# Varying an antibody against a DNA ligase BRCT domain

A proline marked the spot on the target where a loop ran into a helix. Before it came a serine and a glutamine, and after it a run of charged side chains. This surface belonged to the BRCT domain of DNA ligase 2 from Deinococcus deserti, and the binder modelled against it was an antibody Fv. Every structure and outcome here was predicted, with no affinity measurement behind it.

The target sequence: VRGEQLAGLNFVITGSLSQPRDELKALLEAAGARVTGSVTRKTSYLIAGQDAGSKLDRARELAVPVLDEAALGTLLHQRGVQLPGVQAS

The starting antibody: VH: EVQLVESGGGLVQPGGSLKLSCAASGFTFSDYSMNWVRQAPGKGLEWVARIEKPEYDYDTYYADSVKDRFTISRDDSKNTAYLQMNNLKTEDTAVYYCARLIETAGNKKSYWGQGTLVTVSS VL: QTVVTQEPSLTVSPGGTVTLTCGSSTGAIRPWNSVNWVQQKPGQAPRGLIGSFFLLVSGTPARFSGSLLGGKAALTLSGVQPEDEAEYYCLLYHGNLYVFGGGTKLTVL

Structure prediction before any mutation:
Amino acid sequence: VRGEQLAGLNFVITGSLSQPRDELKALLEAAGARVTGSVTRKTSYLIAGQDAGSKLDRARELAVPVLDEAALGTLLHQRGVQLPGVQAS
Amino acid sequence: EVQLVESGGGLVQPGGSLKLSCAASGFTFSDYSMNWVRQAPGKGLEWVARIEKPEYDYDTYYADSVKDRFTISRDDSKNTAYLQMNNLKTEDTAVYYCARLIETAGNKKSYWGQGTLVTVSS
Amino acid sequence: QTVVTQEPSLTVSPGGTVTLTCGSSTGAIRPWNSVNWVQQKPGQAPRGLIGSFFLLVSGTPARFSGSLLGGKAALTLSGVQPEDEAEYYCLLYHGNLYVFGGGTKLTVL
Repeated sequence: VRGEQLAGLNFVITGSLSQPRDELKALLEAAGARVTGSVTRKTSYLIAGQDAGSKLDRARELAVPVLDEAALGTLLHQRGVQLPGVQAS
Repeated sequence: EVQLVESGGGLVQPGGSLKLSCAASGFTFSDYSMNWVRQAPGKGLEWVARIEKPEYDYDTYYADSVKDRFTISRDDSKNTAYLQMNNLKTEDTAVYYCARLIETAGNKKSYWGQGTLVTVSS
Repeated sequence: QTVVTQEPSLTVSPGGTVTLTCGSSTGAIRPWNSVNWVQQKPGQAPRGLIGSFFLLVSGTPARFSGSLLGGKAALTLSGVQPEDEAEYYCLLYHGNLYVFGGGTKLTVL
């Protein structure tokens, strides 16, 4: 079940999302990503939901790209991460 | 074998209080958020409250219908979740289930207890 | 305040195919939304069928599948069996809260 579609990518998740954080973390890790708690220069993307706090400010300071949920969906599709139950439209 | 066992239900007058317990076994309790879900007689399911795991600072969330009257809590040393219900109303009459609703990679089951009945009547 | 809408009832013949839908008042349901499906038979505790929108619950019969159709979550039963007669709830996650739909009573006859 573990893939490599996101190998080499480091994510930080912040704010309120459309799914529980542990569900999103599990999805990303199953695709080969690393999910950490702090934004650093090595962070590939910050995934920011509603009410993102100081981590959003930190990402801006370090020029870490910020993804909202729609942009995350686009990235996952581009990387070939399968989303169960989703049909191509 | 995963088990969730609710207790503490019973008959109570409007305005009264009850505290429900949910004893968990068969999994690492501190790895999961815990939920209370209720079902009034002849009605559908209604989510009531959630408490997060220690990693997420035990954050709590409530349905609007119970906010400020119910308090969810947990004691990870006892593998037990609780629902303190105050100022009970007749519309709180329901079977109360505890449930582990969040699925994570490597564990794809959702677990529910058998429920405990709370009856609020004069 | 999120409202989750399901068909109140549906009927299907044994062996047939039926699709149950679940819509959210907050907008179209997206692939990244967490959607769960729960089955409850009379006199029994609920049981999970499909976990969050991206996860299948272990032990769910192969005739059940989850999908997105036109901005709604969908549960499709293909080759329906008499024991599938039950009430089916969708459960959405939004803003740190869970919200159940009103439930669909599926009659198999």

Antibody residues are marked VH or VL and numbered sequentially along each chain, while unmarked residues belong to the target. Each trial made one replacement in the parent sequence, meaning the best design up to that point.

## Trial 1: VL Asn33 to Ile

Changing VL Asn33 to Ile, in CDR-L1, left the prediction about level. The asparagine had hydrogen-bonded to Ser18, whereas the nonpolar isoleucine only grazed Ser18 and Gln19. New packing of VL Phe53 on Gln19 and VL Phe54 on Gly85 may have offset the loss. The asparagine was kept.

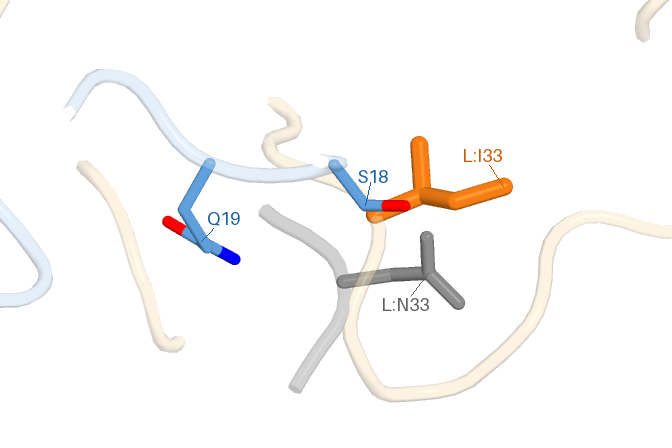
VL Asn33 to Ile beside Ser18 and Gln19, with the old side chain gray, the new one orange and target residues blue. Only one of the repeated predictions is pictured each time, with dashes for its possible hydrogen bonds; some don't hold up in repeat predictions, and the text doesn't count them.

## Trial 2: VL Tyr93 to His

VL Tyr93 to His, in CDR-L3, came out behind in the prediction and was dropped. The tyrosine had lain across Ser18, Gln19 and Pro20, but the histidine variant could not be placed reliably. A smaller, more polar ring may have covered this loop less well.

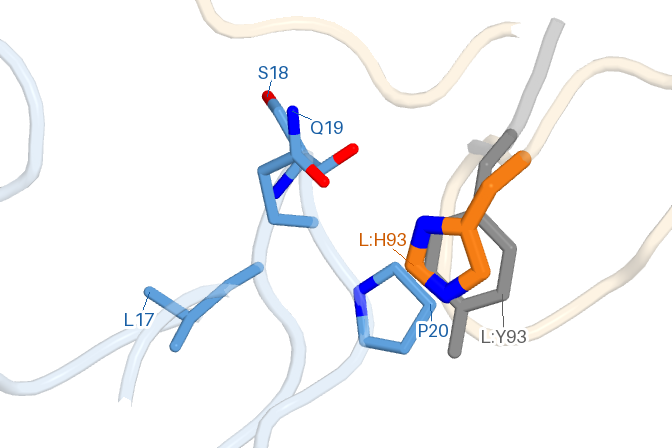
VL Tyr93 to His, with Leu17, Ser18, Gln19 and Pro20.

## Trial 3: VL Leu55 to His

The prediction hardly moved for VL Leu55 to His, in CDR-L2. Both side chains merely brushed Pro84, so there was probably little to gain or lose. The parent sequence stood.

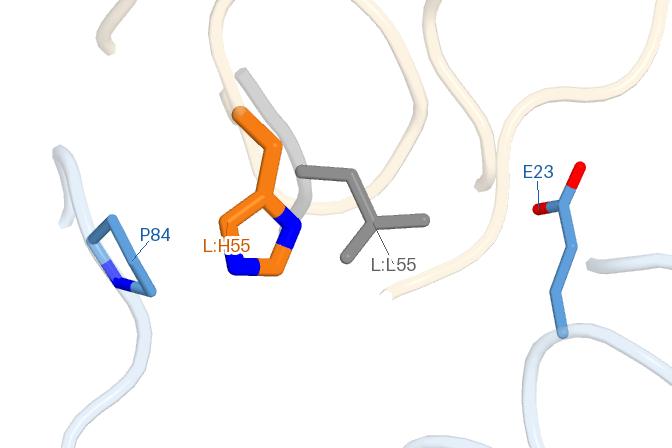
VL Leu55 to His, with Glu23 and Pro84.

## Trial 4: VH Asp31 to Pro

With VH Asp31 changed to Pro, in CDR-H1, the design came out ahead in the prediction and became the parent sequence. The aspartate had just reached Asp22, and the proline made no lasting contact. Elsewhere, hydrogen bonds appeared from VH Thr104 to Glu23, and from VL Asn33 and VL Ser52 to Gln19. The benefit may have come from removing a negative charge near Asp22, or from stiffening the antibody loop.

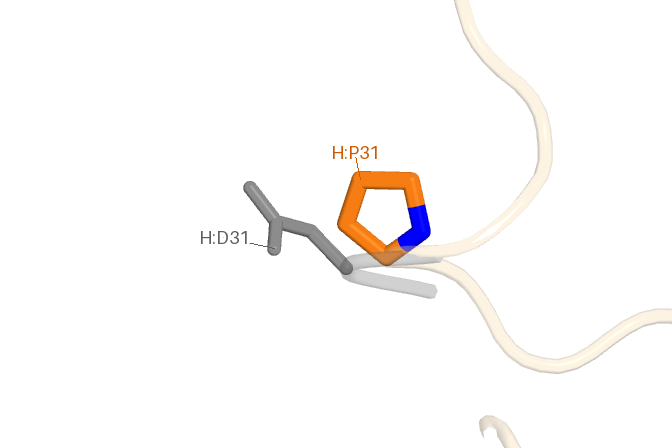
VH Asp31 to Pro, with no target residue near enough to draw.

## Trial 5: VH Tyr56 to Lys

VH Tyr56 to Lys, in CDR-H2, fell behind in the prediction, so the tyrosine stayed. It had rested against Arg21 and Asp22 and hydrogen-bonded to the latter. The lysine variant gave no trustworthy pose, leaving the cause uncertain, though a flexible chain may have been a poor substitute for a flat ring.

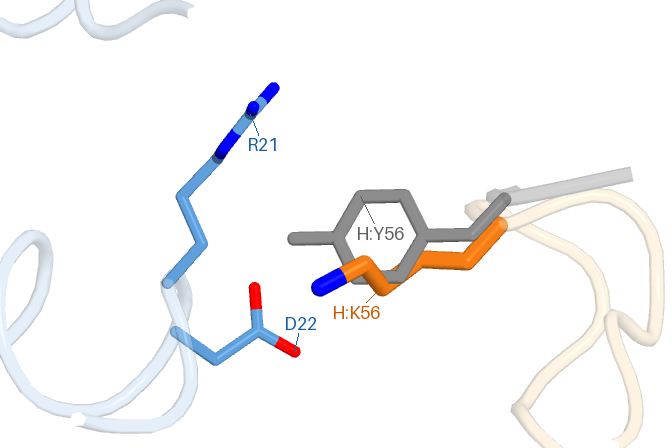
VH Tyr56 to Lys, with Arg21 and Asp22.

## Trial 6: VL Trp32 to Leu

Changing VL Trp32 to Leu, in CDR-L1, put the design far ahead in the prediction. Both residues made a backbone hydrogen bond with Gln19. The tryptophan, however, had leaned on Glu69 and Ala70, while the leucine settled against Leu72 and Leu76.

A compact, branched side chain apparently fitted these hydrophobic helix residues better than a broad ring. The gain came even though VL Asn33 and VL Ser52 lost their bonds to Gln19 and VL Phe53 left Leu83. The leucine joined VH Pro31 in the parent sequence.

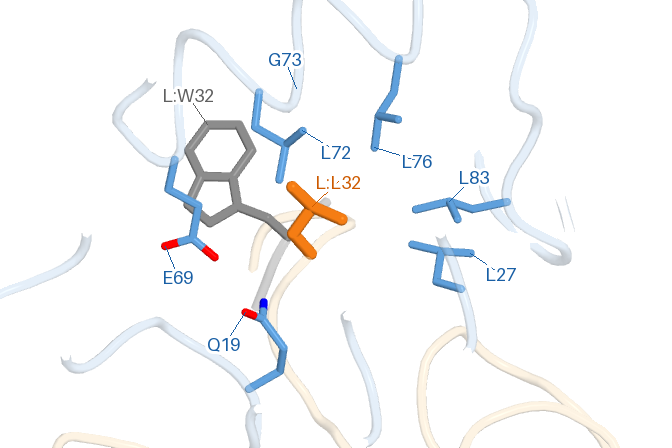
VL Trp32 to Leu among target residues including Gln19, Glu69, Leu72 and Leu76.

## Trial 7: VL Leu32 to Ser

VL Leu32 to Ser came out far behind in the prediction and was discarded. Serine preserved the backbone bond with Gln19 but gave up the packing against Leu72 and Leu76. Among other shifts, VH Lys53 came near the similarly charged Lys25, and VH Asp59 formed a salt bridge with Arg21. Since tryptophan, leucine and serine all made the backbone bond, hydrophobic fit was the likeliest thing separating them.

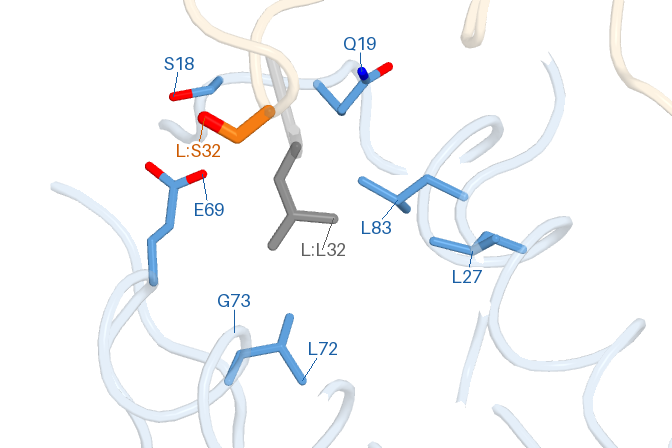
VL Leu32 to Ser among target residues including Gln19, Leu27, Leu72 and Leu83.

## Trial 8: VL Tyr93 to Leu

The prediction placed VL Tyr93 to Leu behind the parent sequence, which was retained. Leucine touched Ser18, Gln19 and Pro20 just as tyrosine had, so those contacts did not explain the drop. Taken with the histidine result, it suggested that this loop preferred a large aromatic face.

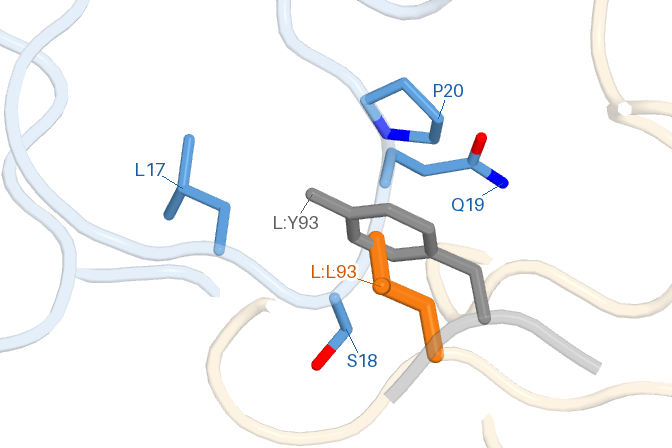
VL Tyr93 to Leu beside the stretch from Leu17 to Pro20.

## Trial 9: VH Glu103 to Val

VH Glu103 to Val, in CDR-H3, came out ahead in the prediction and was carried forward. The glutamate had sat at the fringe of Asp22 and Glu23, and the valine only skimmed Glu23. Next door, VH Ile102 gained packing on Pro20 and Glu23 relative to the parent sequence. As at VH position 31, taking an acid away from an acidic patch plausibly eased repulsion.

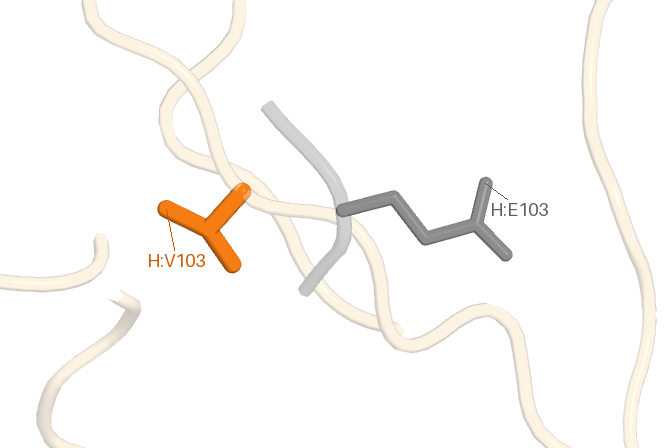
VH Glu103 to Val, with the old binder laid onto the new pose and no target residue close enough to draw.

## Trial 10: VL Ser34 to Leu

Switching VL Ser34 to Leu, in CDR-L1, sent the design far behind in the prediction. Both residues bonded backbone to backbone with Ser18 and touched Gln19. Leucine added packing on Pro20 and Glu23 but lost the serine's hydrogen bond to Glu23. It probably crowded the site and pressed a nonpolar group against a carboxylate that needed a polar partner. The serine remained.

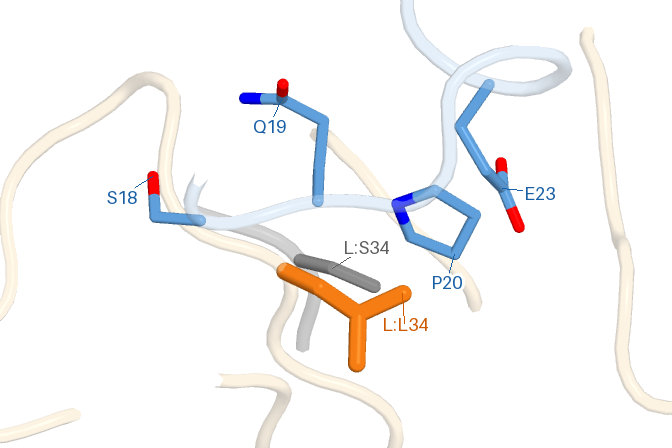
VL Ser34 to Leu, with Ser18, Gln19, Pro20 and Glu23.

## Trial 11: VL Gly95 to Asp

VL Gly95 to Asp, in CDR-L3, roughly tied in the prediction and was not adopted. Neither residue held a contact with the target, which may be why an added acid was tolerated here.

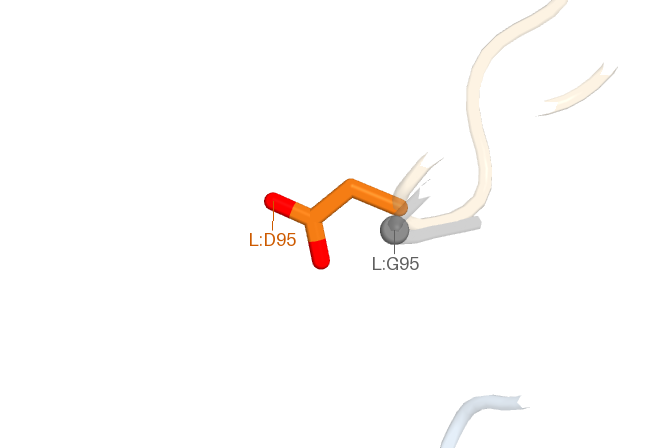
VL Gly95 to Asp, with no target residue within drawing range.

## Trial 12: VH Tyr56 to Arg

For VH Tyr56 to Arg, the prediction was about even, and the tyrosine was kept. Arginine still lay against Arg21, despite their like charges, but lost the contacts with Asp22. The salt bridge from VH Glu55 to Lys25 also disappeared.

These contacts did not explain why arginine held level where lysine had not. Both carry a positive charge, so perhaps arginine's flat guanidinium group stood in for the ring.

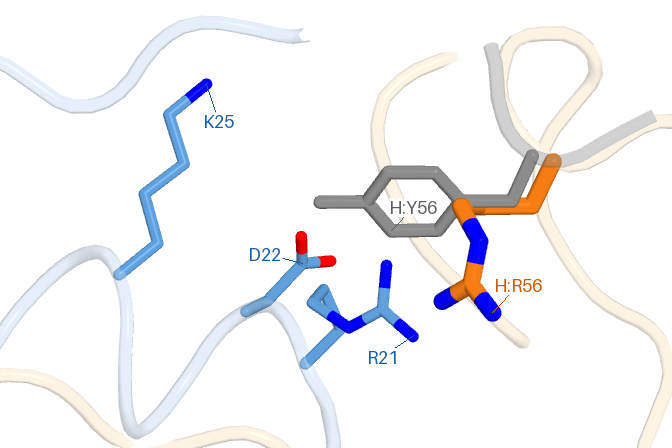
VH Tyr56 to Arg, with Arg21, Asp22 and Lys25.

## Trial 13: VL Phe53 to Tyr

VL Phe53 to Tyr, in CDR-L2, came out neither ahead nor behind in the prediction. Tyrosine kept the ring's contacts with Glu23, Leu27 and Leu83, adding Pro84 and a hydrogen bond between its backbone and that of Gly85. Losses elsewhere, including the bond from VL Leu32 to Gln19, may have cancelled those gains. The phenylalanine stayed.

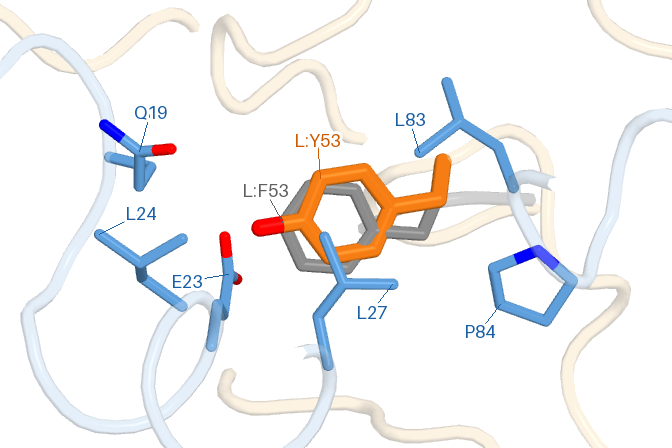
VL Phe53 to Tyr among target residues including Glu23, Leu27, Leu83 and Pro84.

## Trial 14: VL Tyr93 to Trp

Taking VL Tyr93 to Trp made little difference to the prediction, and the parent sequence was unchanged. Tryptophan likewise covered Ser18, Gln19 and Pro20, and it added a hydrogen bond to the backbone of Leu17. That it held level, unlike histidine and leucine, supported the idea that a broad aromatic surface mattered most.

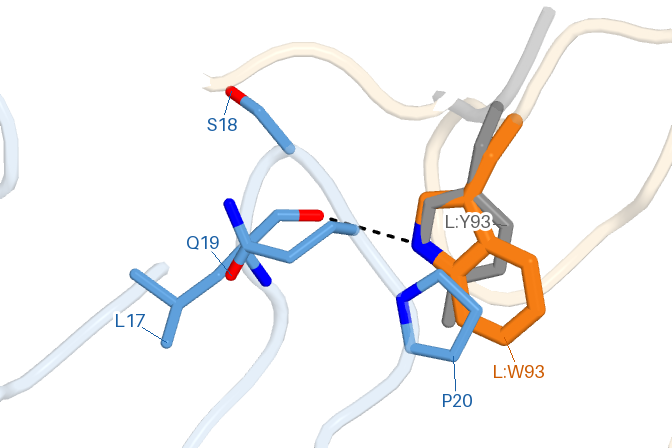
VL Tyr93 to Trp, with Leu17, Ser18, Gln19 and Pro20.

## Trial 15: VL Pro31 to Met

VL Pro31 to Met, in CDR-L1, ran about level in the prediction and was not kept. Proline had rested on Val86, while methionine reached Leu83 instead, seemingly an even trade of hydrophobic contacts.

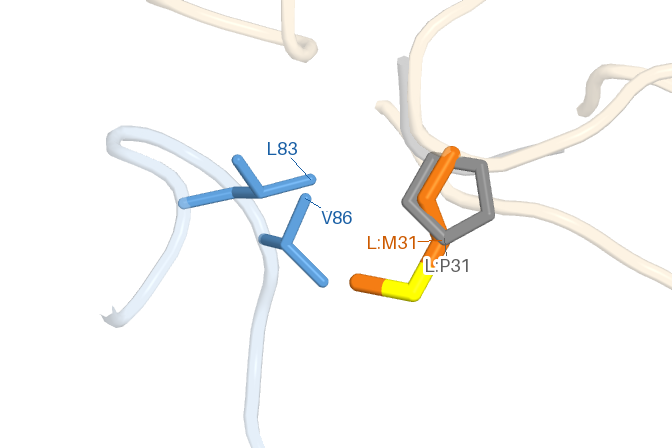
VL Pro31 to Met, with Leu83 and Val86.

## The resulting design

The best design combined VH Asp31 to Pro, VH Glu103 to Val and VL Trp32 to Leu. It came out far ahead of the starting antibody in the prediction, with a confidently modelled interface.

Its sequence: VH: EVQLVESGGGLVQPGGSLKLSCAASGFTFSPYSMNWVRQAPGKGLEWVARIEKPEYDYDTYYADSVKDRFTISRDDSKNTAYLQMNNLKTEDTAVYYCARLIVTAGNKKSYWGQGTLVTVSS VL: QTVVTQEPSLTVSPGGTVTLTCGSSTGAIRPLNSVNWVQQKPGQAPRGLIGSFFLLVSGTPARFSGSLLGGKAALTLSGVQPEDEAEYYCLLYHGNLYVFGGGTKLTVL

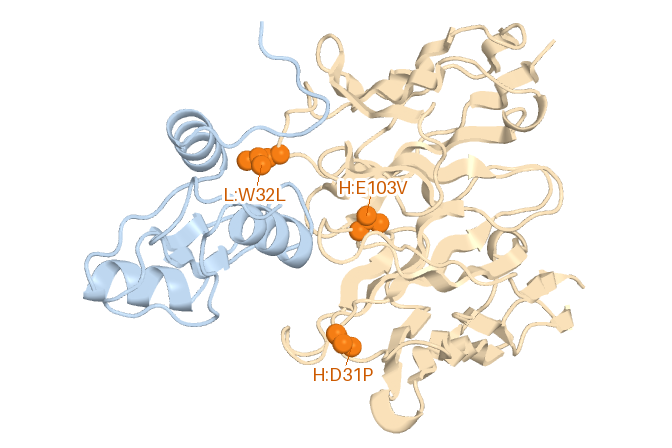
The whole final complex, with the target pale blue, the binder pale orange and side chains that differ from the start as orange spheres.

## What the predictions favored

In VL, the predictions favored a medium-sized hydrophobic side chain at position 32, against Leu72 and Leu76, and a small polar one at position 34, bonding to Glu23. VL position 93 did best with tyrosine or tryptophan over Ser18, Gln19 and Pro20. Either phenylalanine or tyrosine served at VL position 53, against Leu27 and Leu83.

In VH, position 56 accepted tyrosine or arginine beside Arg21, and positions 31 and 103 did better with proline and valine than with acids. The final model also had salt bridges from VH Lys53 to Asp22 and VH Glu55 to Lys25, plus packing by VH Ile102 and VL Phe54, though no trial varied these.

The choices to avoid, by these predictions, were acids at the edge of Asp22 and Glu23, lysine at VH position 56, a very large or small polar residue at VL position 32, nonpolar bulk at VL position 34, and smaller substitutes for the ring at VL position 93.